Scientist: The target is a DUF2958 domain-containing protein from Pseudomonadota: METLTAPHPTIAHLFDADEWSQLLMNGRIANRVHTDPVPVVKPFTPHADWVWLVAEIHPEDGDTAMGLIDNGQGFPVKGYFRLSDITDPSKPPVYKDLNFHLRPKRPLSEHYADAVKAGAITI

The starting binder is a nanobody, numbered sequentially rather than by an antibody scheme: QLQLVESGGGLVQAGGSLRLSCTASGSTTSMGWFRQGPGKEREFVASIRVSDGATYYVDSVKGRFTISRDNAKNTLYLQMNSLKSEDTAVYYCAAKTADNRNRFTHWGKGTRVTVSS

Predicted starting complex, target first:
């Protein structure tokens, strides 16, 4: 059993321990069945060019995430992205929204539908 | 309609200090400062979230600039210390509202800061 008890140091600021564990569990379940998890964390850039909702992390690498991606161009996408890519030192710093837990807990599919209608992630 | 009015720009010598102000006419969820130098694209400088006071800065200003907000006056401040010629720009106040908590959608007209050597 490979243990990913902690995120890589370069992405660790995006997760507390409970969030990290939940995201890996979501990823494990998704390997076996189709799921519609509740997003757990919202990374963002301070000027709001990029916003992500993270719903799963692949337990195999602790780096491949699934969720919503909004690059500010009107077409939010449900899909995969690498946590190491969004935190690349050559890119603007990515921060964790510490107020995301205050938003209603809703499945990813509902967040996606709202985002498509609005042209952006607005929560 | 939400209006943002900046003040405090001017001419200052390198190494000096300047404080910018921005008064908002209505409710905001975050406020921030952007700047546009000669021949450059507008860039993020600093922001503050109204609900909890969380602050964010671009690396080039960390330790030199301090963003703050007076809730009673609905006024945003940027204290700029140790100014450098590369800080010369028009500084814009910007705000997020509840309509989109993730985008600065309201902007002031800007205040010019010139740092002379």
């Amino acid at each position: 059993m490979e243990t990913l008890t902690a995120p890589h140091p370069t992405i660790a600021h995006l997760f507390d321990a409970d969030e990290w564990s939940q995201l890996l569990m979501n990823g494990r379940i998704a390997n076996r069945v189709h799921t519609d998890p509740v997003p757990v964390v919202k990374p963002f850039t301070p000027h709001a060019d990029w916003v992500w909702l993270v719903a799963e992390i692949h337990p195999e690498d602790g780096d491949t995430a699934m969720g919503l991606i909004d690059n500010g161009q009107g077409f939010p996408v449900k899909g995969y992205f690498r946590l190491s890519d969004i935190t690349d030192p050559s890119k603007p710093p990515v921060y964790k929204d510490l107020n995301f837990h205050l938003r209603p807990k809703r499945p990813l599919s509902e967040h996606y539908a709202d985002a498509v209608k609005a042209g952006a992630i607005t929560i | 309609q939400l209006q943002l009015v900046e003040s405090g720009g001017g001419l200052v010598q390198a190494g000096g200090s300047l404080r910018l102000s921005c008064t908002a006419s209505g409710s905001t969820t975050s406020m921030g400062w952007f700047r546009q130098g000669p021949g450059k694209e507008r860039e993020f400088v600093a922001s503050i979230r109204v609900s909890d006071g969380a602050t964010y800065y671009v690396d080039s200003v960390k330790g030199r600039f301090t963003i703050s907000r007076d809730n009673a006056k609905n006024t945003l401040y940027l204290q700029m210390n140790s100014l450098k010629s590369e800080d010369t720009a028009v500084y814009y106040c910007a705000a997020k509202t509840a309509d989109n908590r993730n985008r600065f959608t309201h902007w002031g007209k800007g205040t010019r800061v010139t740092v002379s050597s």

Where do they meet?

Colleague: Binder F34, F44 and Y56 cover a patch formed by target F44, P46, H47 and Y95. Binder R49 and S51 reach target D97 and N99, while binder loop 100–103 meets the target's C-terminus, K42, V51 and D70. All structures and outcomes here are computed, with no assay behind them.

Scientist: Does D52G in the binder improve binding, or is it a liability?

Colleague: It improves predicted binding and becomes the incumbent. The aspartate only grazes target N99, and glycine makes no lasting contact. Binder S51 now hydrogen-bonds to N99 through backbone, so added flexibility may help.

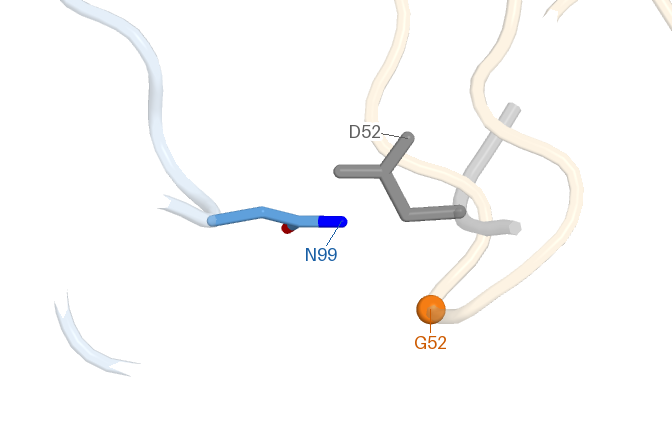
D52G beside target N99, with the old side chain gray, the new orange and target residues blue. Throughout, dashed lines are the polar contacts of just the one model drawn; a bond that most other predictions lack is treated as absent in the text.

Scientist: Does T97D gain or lose affinity against the incumbent?

Colleague: It loses a great deal of predicted affinity. The threonine has no stable target contact, yet the candidate cannot be placed reliably. The contacts don't explain this.

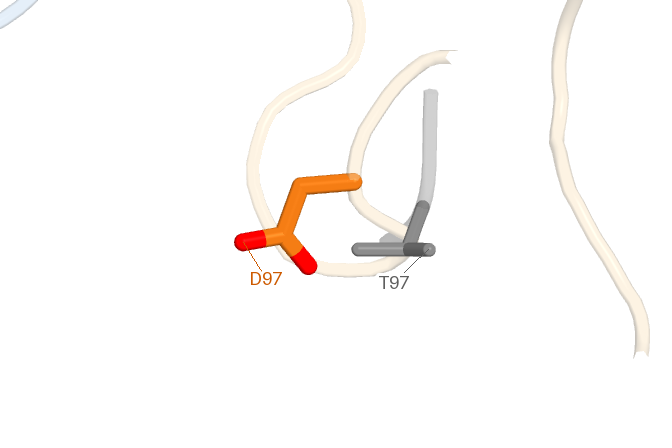
T97D, with no target residue near enough to draw.

Scientist: Is R101I an upgrade or a downgrade?

Colleague: A large predicted downgrade. Binder R101, though near the positive target R103, rests against target I123 and shares a backbone hydrogen bond with T122. Isoleucine gives no dependable pose, perhaps because the loop sits differently in this sequence context.

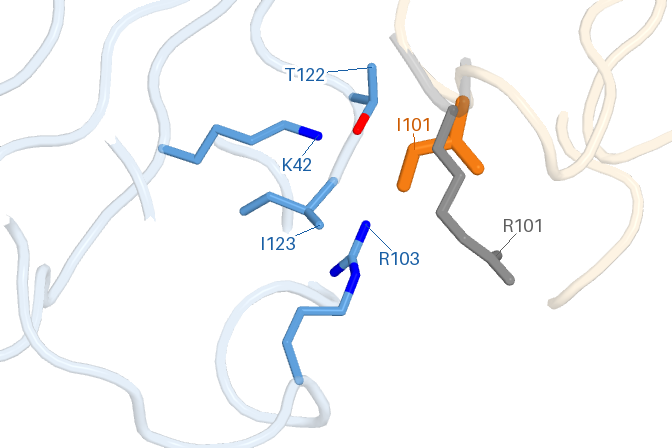
R101I with target K42, R103, T122 and I123.

Scientist: Does A54I help binding or hurt it?

Colleague: It is predicted to hurt. Both side chains touch target L98, but the backbone hydrogen bond between binder S51 and target N99 disappears. The extra bulk may nudge the loop.

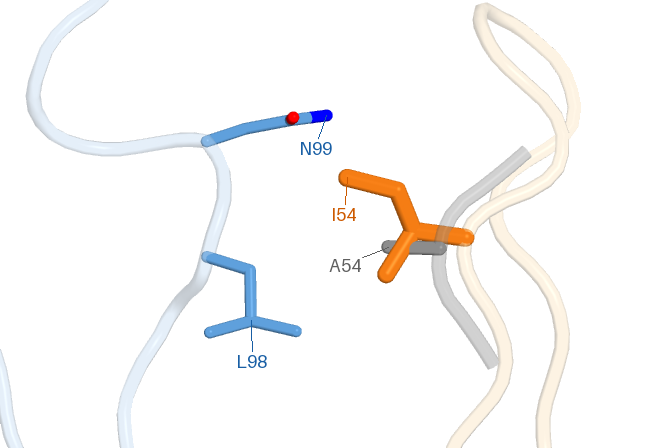
A54I beside target L98 and N99.

Scientist: Does R101D gain or lose affinity?

Colleague: It loses heavily in the prediction. Arginine's contacts with target T122 and I123 give way to an uncertain pose, so reversing the charge near target R103 is evidently not enough.

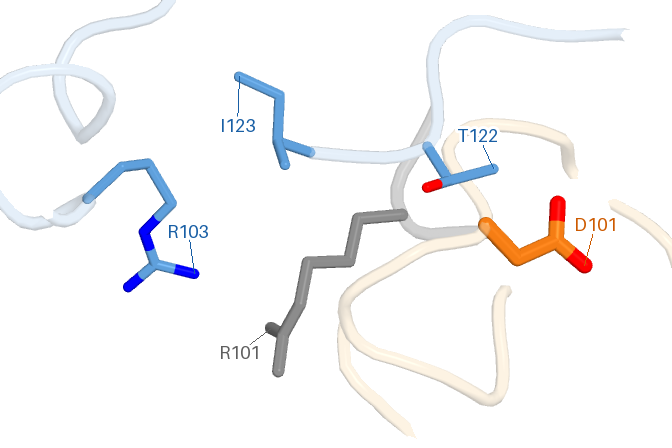
R101D laid onto the earlier pose, with target R103, T122 and I123.

Scientist: Are N102F and R103H together an upgrade or a downgrade?

Colleague: A steep predicted downgrade, with no reliable placement. Binder N102 hydrogen-bonds to target K42 and the I121 backbone, while binder R103 forms a salt bridge with target D70. The rings probably cannot reproduce those polar links, though this pair doesn't apportion blame.

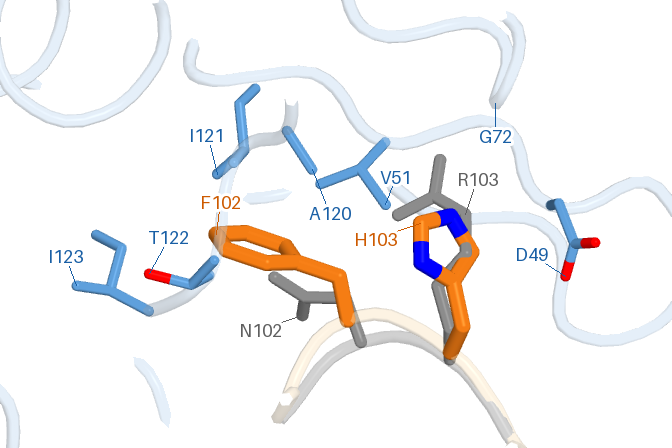
N102F and R103H laid onto the earlier pose, near target D49, V51, G72 and I121.

Scientist: Does T55K improve binding, or is it a liability?

Colleague: It improves modelled binding and is kept. Neither residue holds the target steadily, so the effect seems indirect. Binder Y57 gains a backbone hydrogen bond to target H47 and binder V58 settles against that histidine, while binder R49 stops touching target N99.

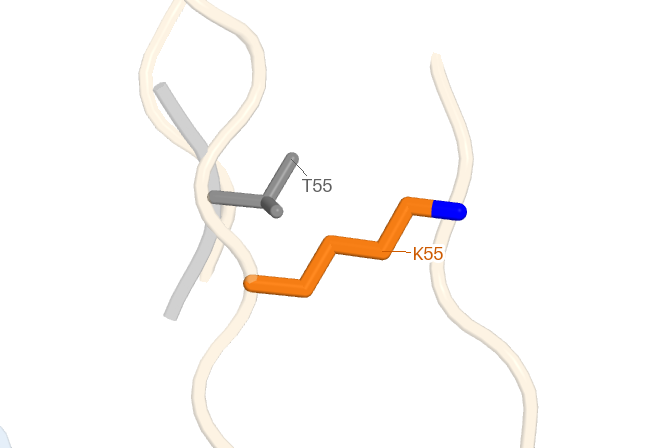
T55K, with no target residue within drawing range.

Scientist: Does R49D gain or lose affinity?

Colleague: It gains predicted affinity and carries forward. Arginine forms a salt bridge with target D97 but lies near the positive K42. Aspartate hydrogen-bonds to target N99, although it sits near the negative D97. Binder F34, F44 and A54 gain packing against target P46, Y95 and L98 respectively, while the recent H47 contacts go and binder Y56 leaves P46. The new bond and repacking may outweigh the lost bridge.

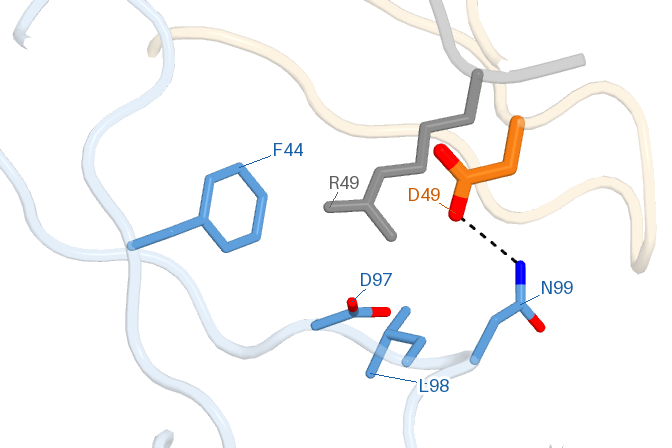
R49D with target F44, D97, L98 and N99.

Scientist: Is R103G an upgrade or a downgrade?

Colleague: A large computed downgrade. Binder R103 lies against target D49 and G72 and pairs with D70. Glycine has no side chain to do either, which plausibly explains why no convincing pose emerges.

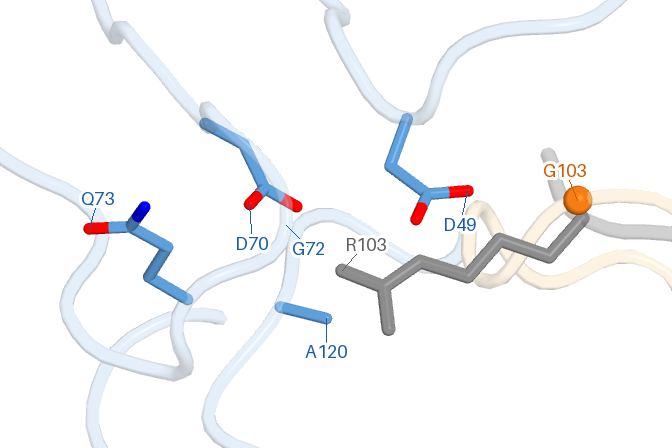
R103G laid onto the earlier pose, with target D49, D70 and G72.

Scientist: Is N102D a benefit or a liability?

Colleague: A serious predicted liability, leaving the pose unresolved. Asparagine touches target V51 and hydrogen-bonds to K42 and the backbones of I121 and I123. Aspartate is similar in size, but its side chain cannot donate hydrogen bonds, which this spot probably requires.

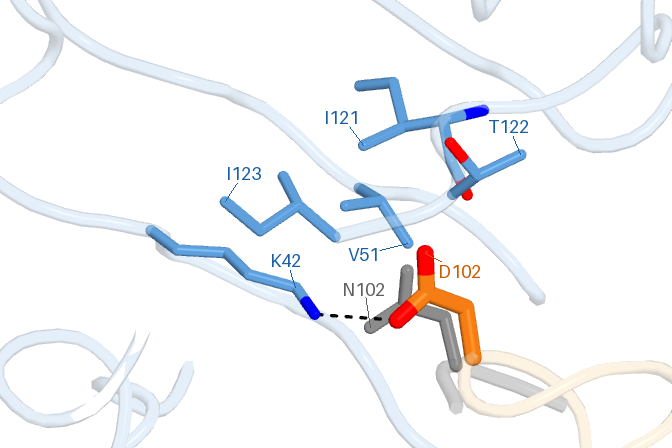
N102D among target K42, V51, I121 and I123.

Scientist: Does N100D combined with R101I gain or lose affinity?

Colleague: It gains predicted affinity, and both substitutions stay. Binder position 100 gives up its contact with target T122. I101 packs against target T122 and I123, dropping arginine's backbone bond but also its repulsion from target R103. R101I alone fares badly in the earlier background, so context matters, but N100D, T55K or R49D could each account for the difference.

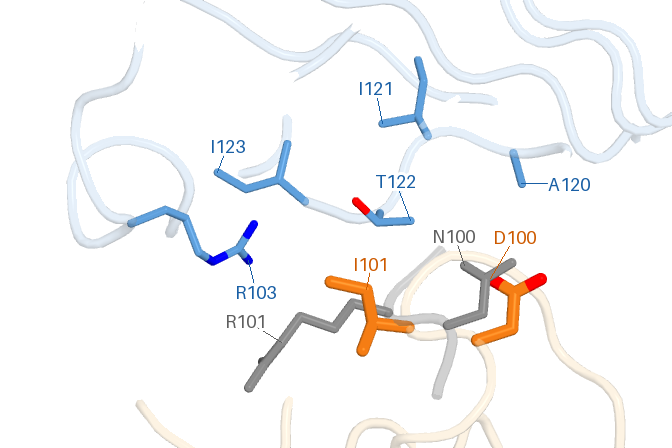
N100D and R101I near target R103, T122 and I123.

Scientist: Is S51L an upgrade or a downgrade?

Colleague: Neither; it is a predicted sideways move and isn't kept. Serine by now only brushes target N99, whereas leucine makes a backbone hydrogen bond there. Target H47 gains a backbone bond with binder R42 but loses binder F34, so the changes may cancel.

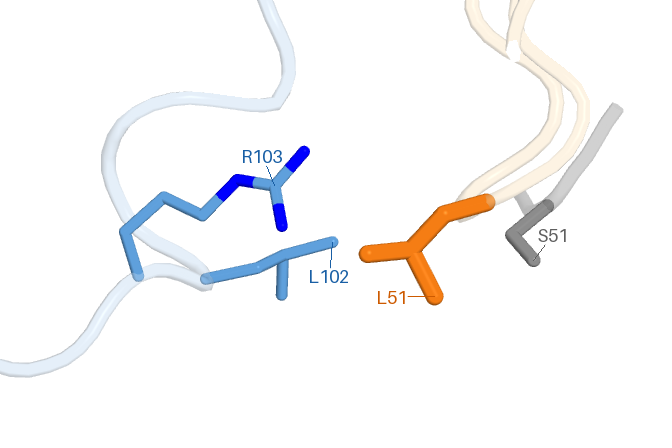
S51L near target L102 and R103.

Scientist: Do D49N and N102D together help binding or hurt it?

Colleague: They hurt predicted binding badly. The incumbent's hydrogen bonds to target N99, K42 and the C-terminal backbone give way to an untrustworthy pose. N102D is already damaging alone, so this says little about D49N.

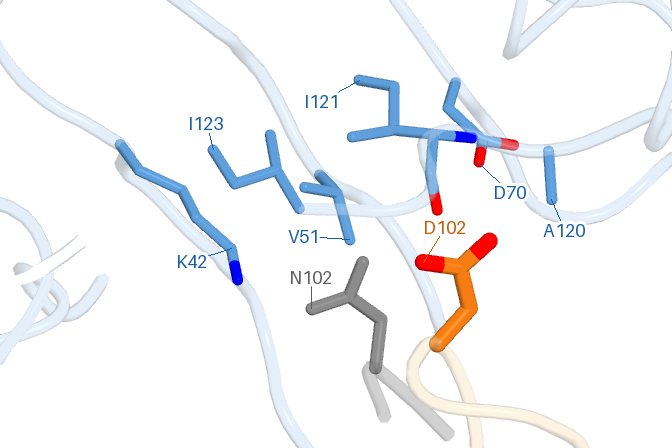
N102D from this pair laid onto the earlier pose, with target K42, V51, I121 and I123.

Scientist: Does D49N alone gain or lose affinity?

Colleague: Predicted affinity falls sharply. Asparagine removes the like-charge pairing with target D97, but loses the hydrogen bond to N99 and merely skims both. The carboxylate seems worth its electrostatic cost.

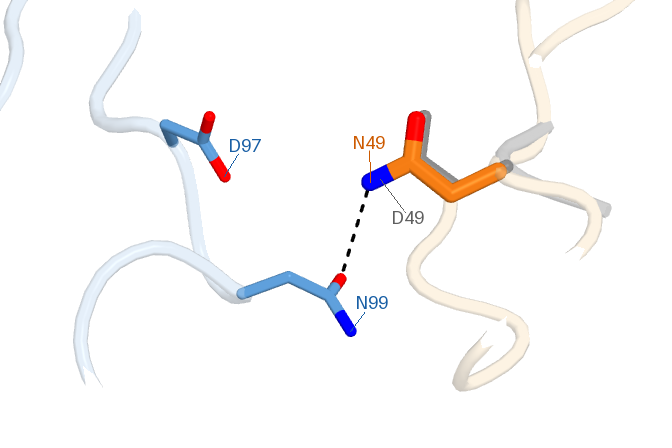
D49N beside target D97 and N99.

Scientist: Is R103T an upgrade or a downgrade?

Colleague: A large modelled downgrade. Arginine bonds to the backbone of target D49 and bridges to D70, while threonine scarcely reaches D49. The pose shifts, with binder F44 meeting target H47. Length and positive charge both appear to matter.

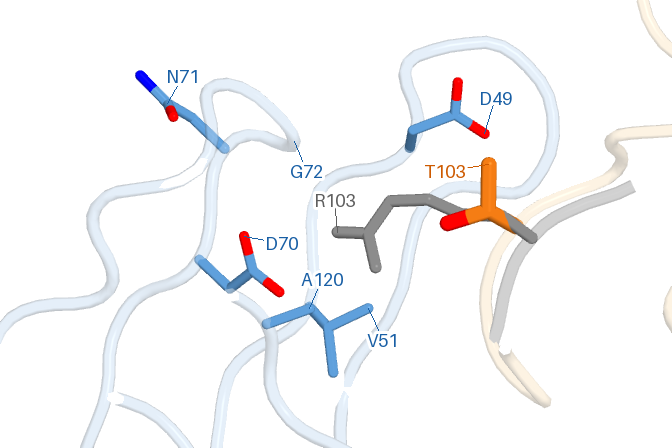
R103T with target D49, V51, D70 and G72.

Scientist: Does D49E improve binding, or is it a liability?

Colleague: Neither; it is predicted to be neutral, so aspartate stays. Glutamate keeps the bond to target N99, remains near D97 and adds a salt bridge to target R103 without net benefit. Either acid seems to serve.

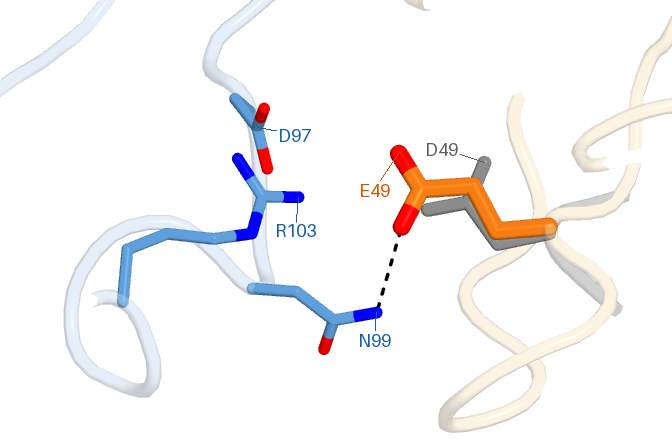
D49E with target D97, N99 and R103.

Scientist: Does Y56L gain or lose affinity?

Colleague: It loses much of its predicted affinity. Tyrosine lies against target F44, Y95 and L98 and hydrogen-bonds to the L98 backbone. Leucine retains only the F44 and L98 packing. A new salt bridge from binder R103 to target D49 apparently cannot make up for the missing ring and hydroxyl.

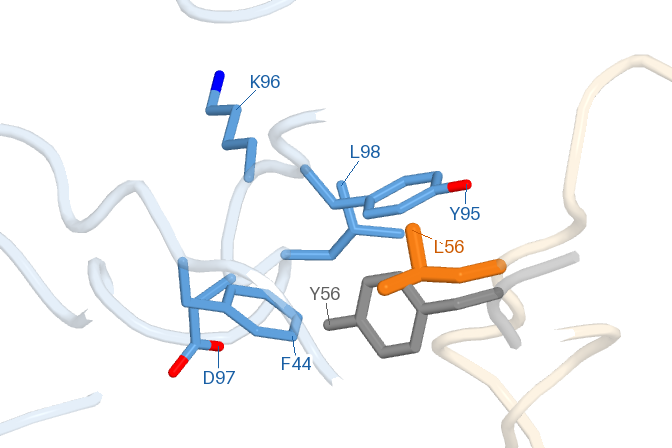
Y56L against target F44, Y95 and L98.

Scientist: Is N102F alone an upgrade or a downgrade?

Colleague: A severe predicted downgrade, without a credible pose. Phenylalanine cannot make asparagine's hydrogen bonds to target K42, I121 and I123, and is probably too bulky beside V51.

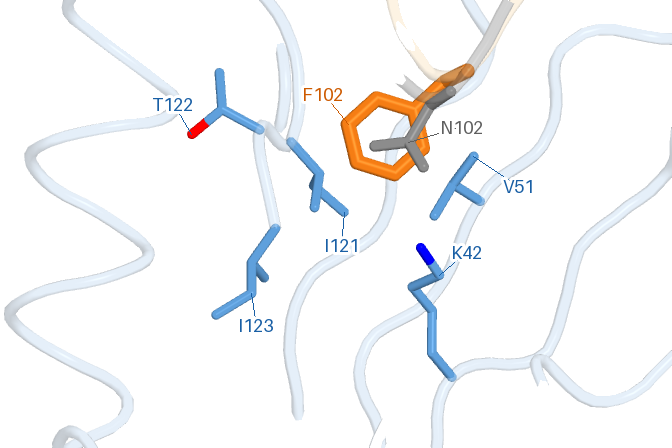
N102F among target K42, V51, I121 and I123.

Scientist: Does I101V help binding or hurt it?

Colleague: Neither; predicted binding is about the same, and isoleucine stays. The smaller valine makes only glancing contact with target T122 and I123, while binder R42 gains a backbone bond to target H47. Snug packing at 101 may be dispensable.

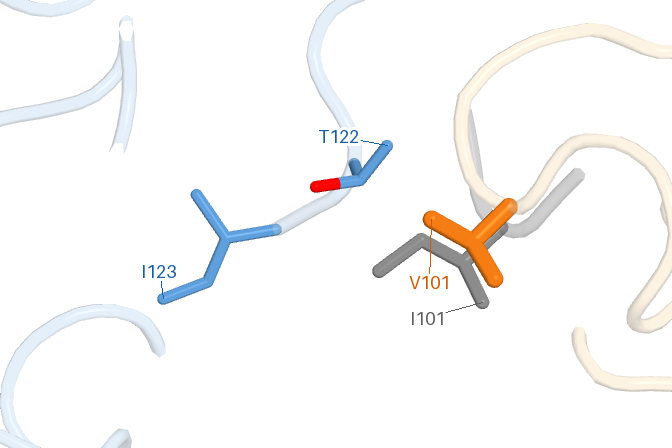
I101V beside target T122 and I123.

Scientist: Which candidate is best overall?

Colleague: The one carrying R49D, D52G, T55K, N100D and R101I, predicted to bind far better than the start: QLQLVESGGGLVQAGGSLRLSCTASGSTTSMGWFRQGPGKEREFVASIDVSGGAKYYVDSVKGRFTISRDNAKNTLYLQMNSLKSEDTAVYYCAAKTADDINRFTHWGKGTRVTVSS

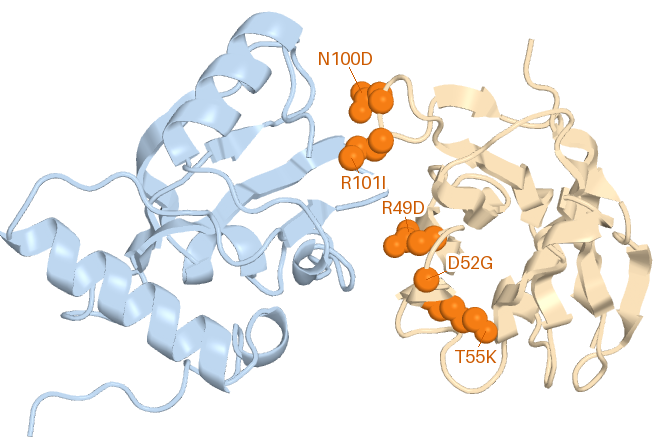
The final complex, with the target pale blue, the binder pale orange and side chains that differ from the start as orange spheres.

Scientist: What does this target want from a binder?

Colleague: The predictions favor asparagine at binder 102 to bond with target K42 and the C-terminal backbone, and arginine at 103 to reach target D70. They favor tyrosine at binder 56 against target F44, Y95 and L98, and an acid at 49 to bond with target N99. Binder F34 and F44 supply aromatic packing around target P46, though no substitution tests them. Glycine at binder 52 and lysine at 55 seem to help indirectly, and isoleucine or valine suits 101 in the final background.

They argue against shortening binder R103, replacing N102 with an acid or a ring, turning the acid at 49 into an amide, or trading Y56 for leucine. Isoleucine at 54 and aspartate at 97 or 101 are also disfavored in the backgrounds where they appear.